Engineer: The target is a bacterial acyl carrier protein, and the site is a patch of its loops and helices. The binder is an antibody Fv.

Target sequence: MTHDELFSKVKEILVKDFEIDEADVVPEAHLVNDLDLDSIDFIDLVVKTKEFIPGRIDPEIFKSVRTVEDAVTTLLPYTEQ

Starting design: VH: QVQLQQSGPELVRPGASVKMSCKASGYTSKSISIHWVKQRPGQALEWIGMIFLKRGTTTLNQKFRGKATLNVDKSSNTAYMQLSSLTSEDSAVYYCARQKYGTLYWGQGTTLTVSS VL: DIQMTQSPASLSASVGETVTITCRASENINSFLTWYQQKQGKSPQLLVYNANKLAEGVPSRFSGSGSGTQFSLKINSLQPEDFGGYFCQHDYDNPYTFGGGTKLEVK

Analyst: Every structure and change in binding here is computed rather than measured. Binder residues are marked HC (heavy chain) or LC (light chain) and numbered sequentially along each chain. Initially, HC gathers around target N33, D34 and D36, while LC meets target H30, N33, R66 and T67. Each trial is compared with the parent, the best design so far.

Engineer: Does binding get worse or better with HC F52Y?

Analyst: Worse, by prediction. The phenylalanine rests against target N33, D34 and D36. Tyrosine's extra hydroxyl may fit poorly there, but the variant has no reliable pose to confirm that.

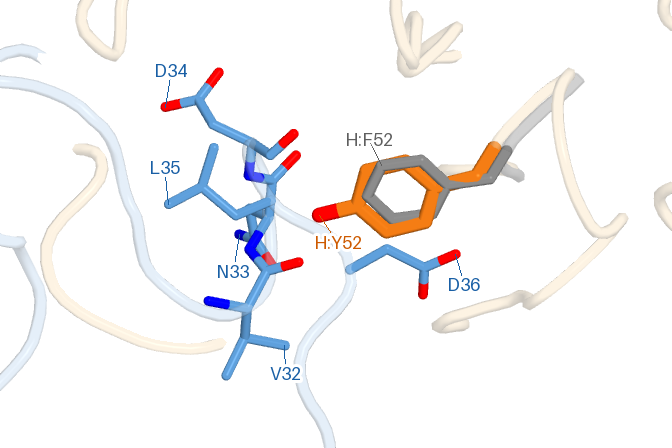
HC F52Y overlaid on the parent's pose, with the old side chain gray, the new one orange and target V32 through D36 blue. The close-ups each come from a single predicted structure, whose polar contacts are dashed; some don't hold up in repeat predictions, and the text doesn't count them.

Engineer: Is LC K53N likely to strengthen binding?

Analyst: No, it is predicted to weaken it greatly. The lysine only grazes target E28, and the variant cannot be placed confidently. Losing a positive charge near an acidic residue may matter.

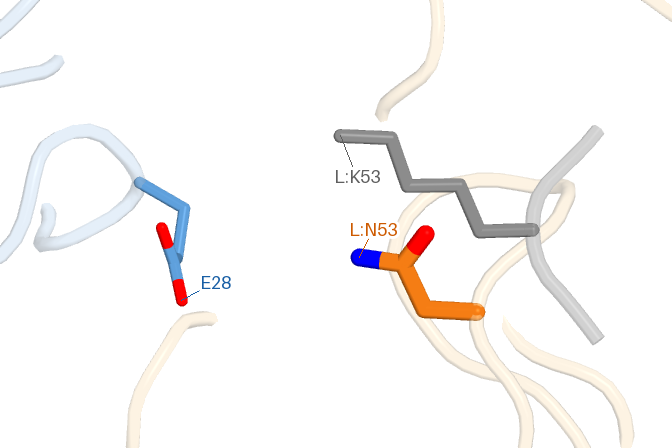
LC K53N beside target E28.

Engineer: In which direction does HC S31V push binding?

Analyst: Sharply downward, as modelled. The serine just brushes target D36, and the valine variant's pose is uncertain. That faint contact does not explain so large a loss.

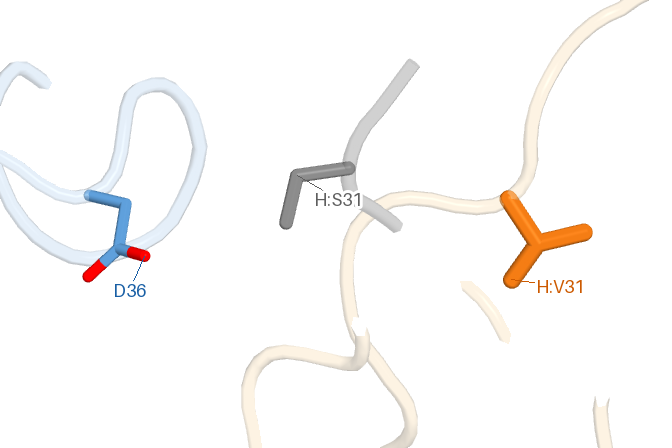
HC S31V overlaid on the parent's pose, near target D36.

Engineer: Is binding better or worse with HC S33Q?

Analyst: Much worse, in the prediction. The serine hydrogen-bonds to the backbone of target N33. No dependable pose emerges with glutamine, which may be too long for a space that suits a small hydroxyl group.

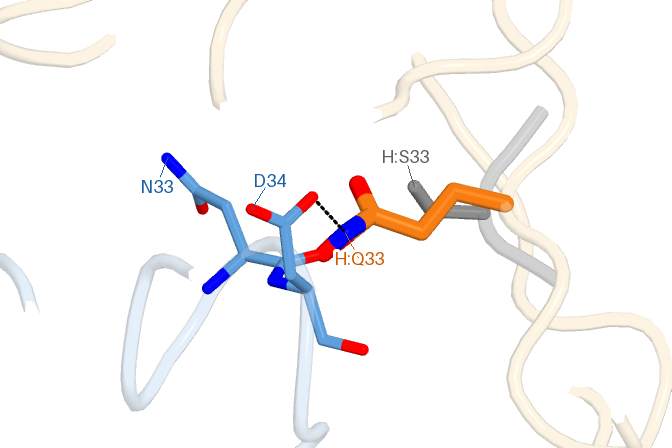
HC S33Q with target N33 and D34.

Engineer: Should we expect HC M50S to strengthen binding?

Analyst: No, expect a large loss. Methionine lies against target N33, and serine probably cannot fill the same space, though the variant's placement is unresolved.

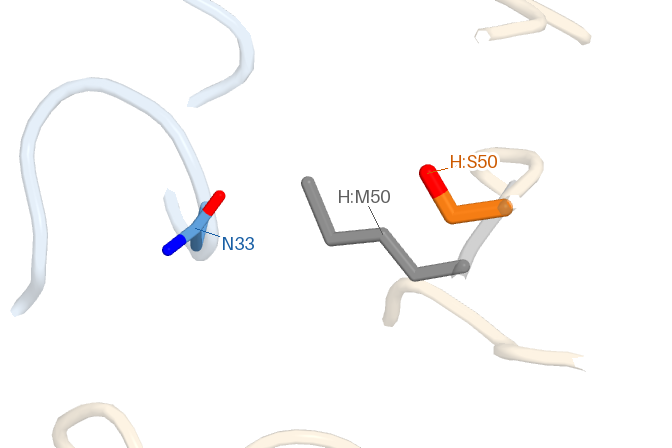
HC M50S beside target N33.

Engineer: Which way does HC S29A move binding?

Analyst: Steeply down, by prediction. The serine has only marginal contact with target D21, and the variant has no trustworthy pose. The hydroxyl may matter, but the contacts do not show why.

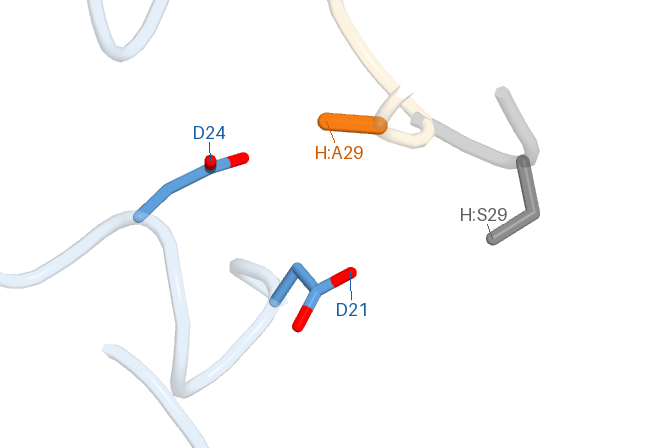
HC S29A overlaid on the parent's pose, near target D21 and D24.

Engineer: Does HC K30T make binding worse or better?

Analyst: Better, as computed, so it joins the parent. Lysine and threonine both merely skim target D21 and D24, leaving the gain unexplained. A positive charge near acidic residues is evidently not always the favored choice.

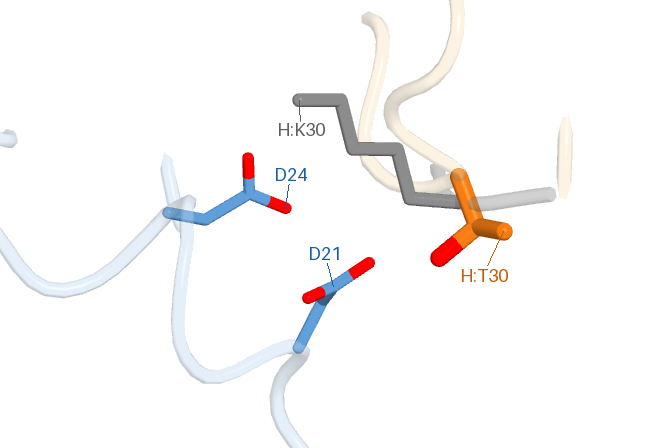
HC K30T with target D21 and D24.

Engineer: Is LC D91Y likely to tighten binding?

Analyst: No, predicted binding weakens. The aspartate sits against target H30 and hydrogen-bonds to it, whereas tyrosine hardly touches it. LC F32 also loses its contact with that histidine, suggesting that the bulky ring disturbs the local fit.

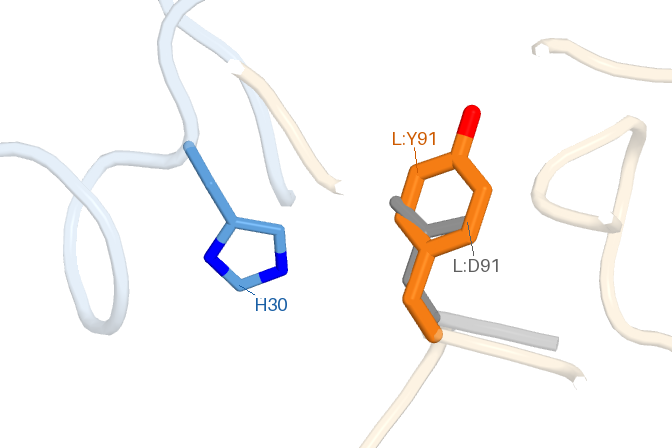
LC D91Y beside target H30.

Engineer: Where does HC H35R take binding?

Analyst: Far downward, in the model. The histidine has no consistent target contact, and the variant cannot be positioned reliably. This position usually faces the interior of an Fv, where a long, charged arginine could be disruptive.

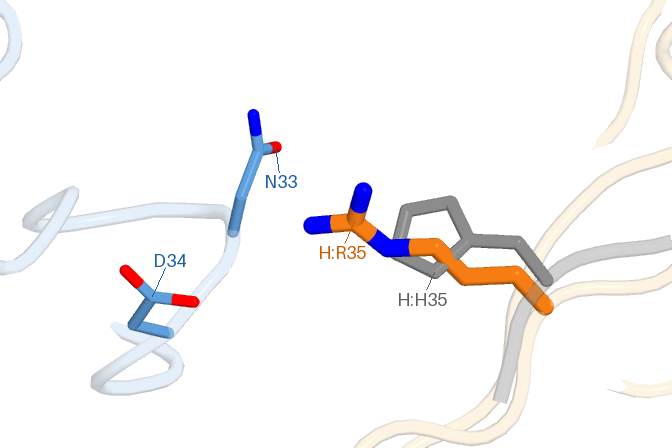
HC H35R with target N33 and D34.

Engineer: Does binding improve or decline with HC Q99N?

Analyst: It is predicted to improve, and the substitution is kept. Glutamine packs against target N33 and D34 and hydrogen-bonds to the latter. Asparagine, one carbon shorter, gives up the packing, keeps that bond and adds one to the backbone of target N33. HC G102 loses its backbone bond to target D34, so the shorter amide may fit well enough to outweigh both losses.

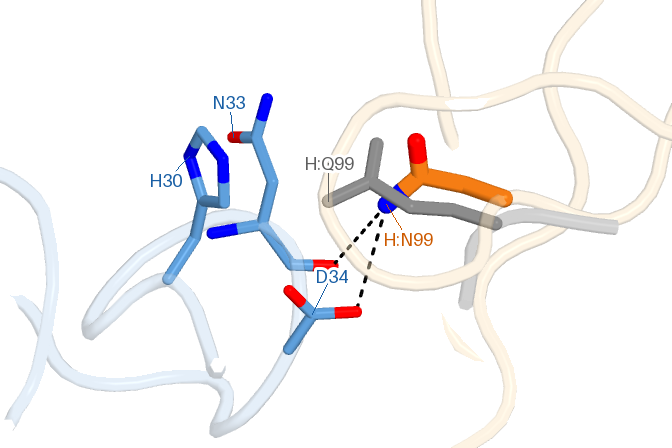
HC Q99N with target H30, N33 and D34.

Engineer: On this parent, is LC D91Y likely to strengthen binding?

Analyst: No, it is predicted to be about neutral, and the parent stays. Tyrosine keeps the packing against target H30 but loses aspartate's hydrogen bond. The ring's contact may compensate this time.

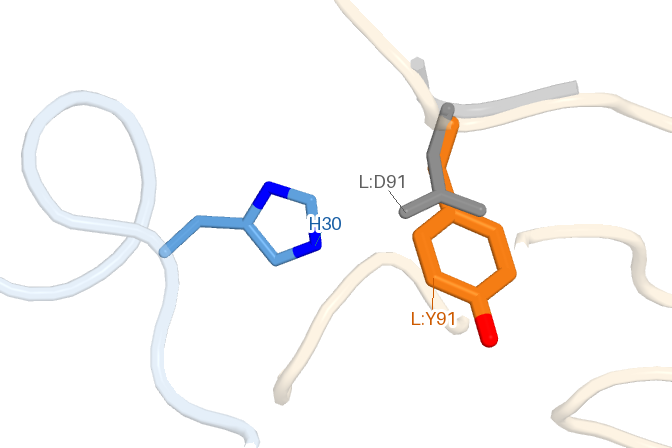
LC D91Y and target H30.

Engineer: In which direction does LC Y96L push binding?

Analyst: Neither way appreciably, as modelled, so tyrosine stays. It hydrogen-bonds to target N33, which the nonpolar leucine scarcely reaches. That bond appears dispensable, perhaps because several other residues engage the same asparagine.

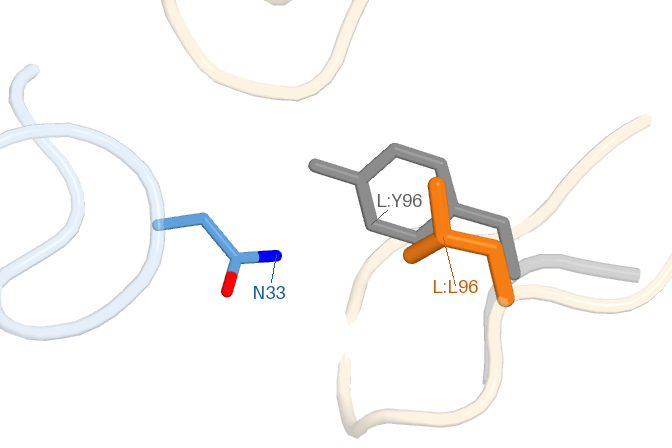
LC Y96L beside target N33.

Engineer: Is binding worse or better with HC K54R?

Analyst: Far worse, by prediction. Lysine lightly touches target E19, while arginine lightly touches target D21. These contacts do not account for the drop, but preserving charge clearly does not guarantee a harmless substitution.

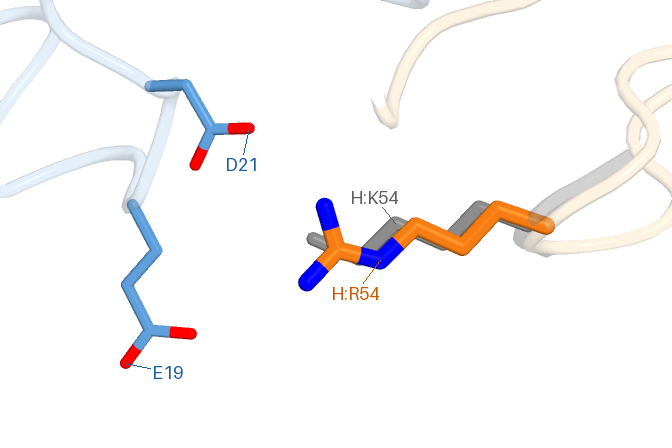
HC K54R with target E19 and D21.

Engineer: Is LC N30R likely to strengthen binding?

Analyst: Yes, that is the prediction, and it is carried forward. Asparagine has no lasting contact with the target. Arginine forms a salt bridge with target D70 and a hydrogen bond to the backbone of target S64. Its length and positive charge plausibly let it engage partners that asparagine cannot.

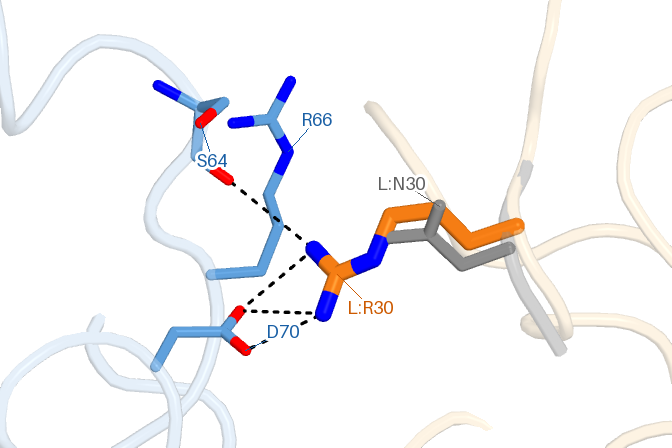
LC N30R with target S64, R66 and D70.

Engineer: Which way does HC H35R push binding on the new parent?

Analyst: Strongly downward again, as computed. Both side chains only brush target N33, but contacts shift elsewhere. HC S33 loses its bond to that residue's backbone, HC T30 loses a hydrogen bond it now makes to target D21, and HC Y101 comes away from target E28. LC Y96 gains packing against target N33, apparently too little to offset a disturbance across the HC loops.

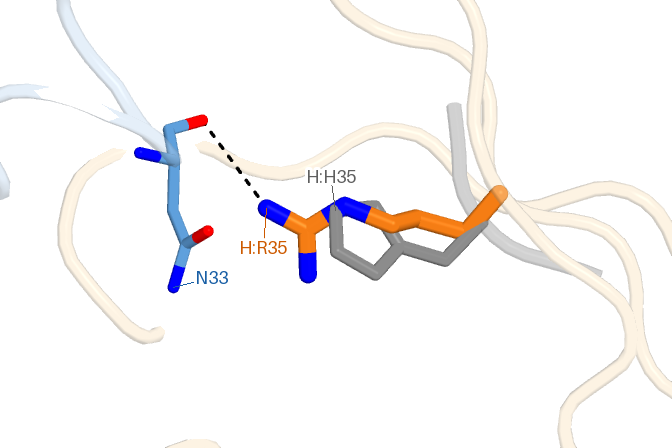
HC H35R beside target N33.

Engineer: Does binding get worse or better with HC S31I?

Analyst: Neither, by prediction, so serine remains. In this parent, it rests against target D24 and hydrogen-bonds to the backbone of target D34. Isoleucine instead meets target I20 and L35, and HC T30 loses its bond to target D21. Hydrophobic packing seems to roughly repay the lost polar contacts.

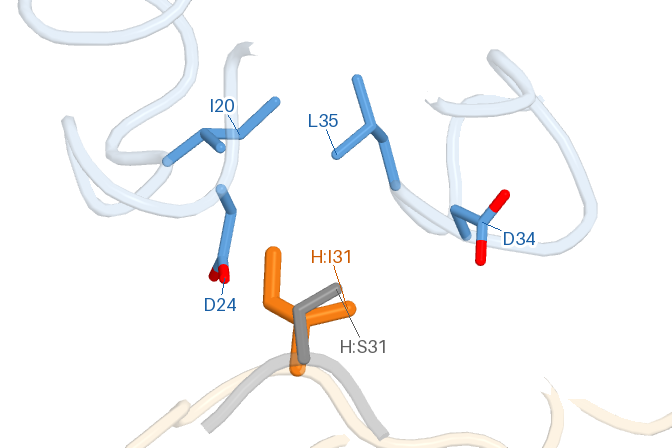
HC S31I with target I20, D24, D34 and L35.

Engineer: With LC R30 in place, is LC D91Y likely to help?

Analyst: No, modelled binding is about the same, and it is not kept. Aspartate now barely reaches target H30, whereas tyrosine packs against it. HC N99 regains a bond to the backbone of target N33 that this parent lacks, but LC F32 loses its packing on target T67. These changes may cancel.

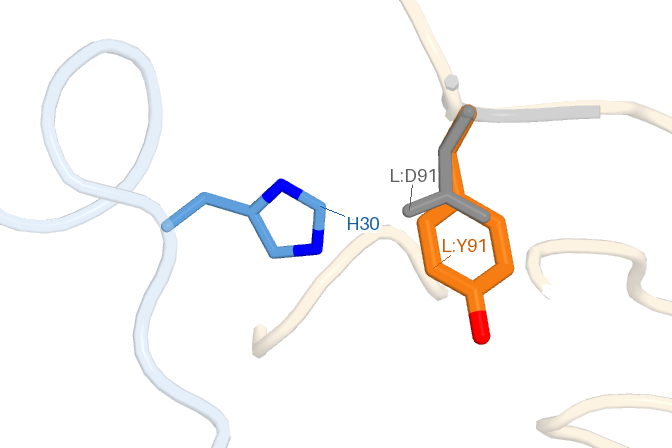
LC D91Y near target H30.

Engineer: Which design is best overall?

Analyst: The one combining HC K30T/Q99N with LC N30R. It is predicted to bind far better than the start, and its interface is modelled with confidence.

Final design: VH: QVQLQQSGPELVRPGASVKMSCKASGYTSTSISIHWVKQRPGQALEWIGMIFLKRGTTTLNQKFRGKATLNVDKSSNTAYMQLSSLTSEDSAVYYCARNKYGTLYWGQGTTLTVSS VL: DIQMTQSPASLSASVGETVTITCRASENIRSFLTWYQQKQGKSPQLLVYNANKLAEGVPSRFSGSGSGTQFSLKINSLQPEDFGGYFCQHDYDNPYTFGGGTKLEVK

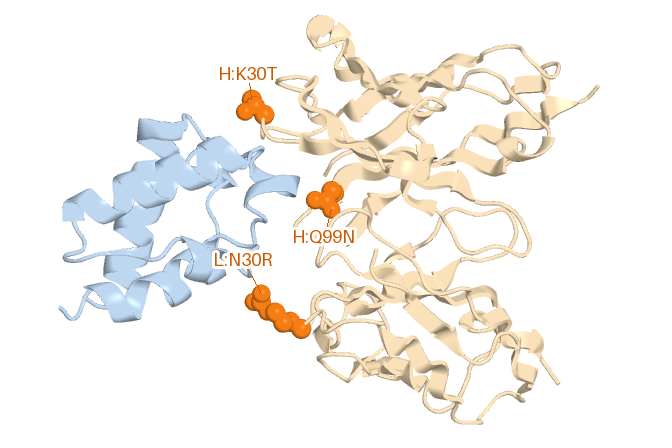
The final complex, with the target pale blue, the binder pale orange and the side chains that differ from the start as orange spheres.

Engineer: So what does this target want from a binder?

Analyst: The predictions favor short polar side chains at the center, with HC S33 bonding to the backbone of target N33 and HC N99 to target D34. Larger residues supply the packing: HC M50 and F52 around target N33, and HC Y101 against target V26, E28 and A29. HC R55 and T57 engage target D36.

Around that center, they favor small hydroxyl residues at HC 29 to 31, facing target D21 and D24, although isoleucine is tolerated at HC 31. Complementary charges suit the other side, where LC R30 pairs with target D70 and LC D93 with target R66, which also lies against the aromatic LC F32 and Y92. LC 96 tolerates leucine, and tyrosine at LC 91 is neutral at best.

The predictions argue against the larger replacements HC S33Q, H35R, F52Y and K54R, and against HC S29A, S31V and M50S and LC K53N. Several of those positions hardly touch the target in their parents, so sparse contact does not mean a residue is free to change.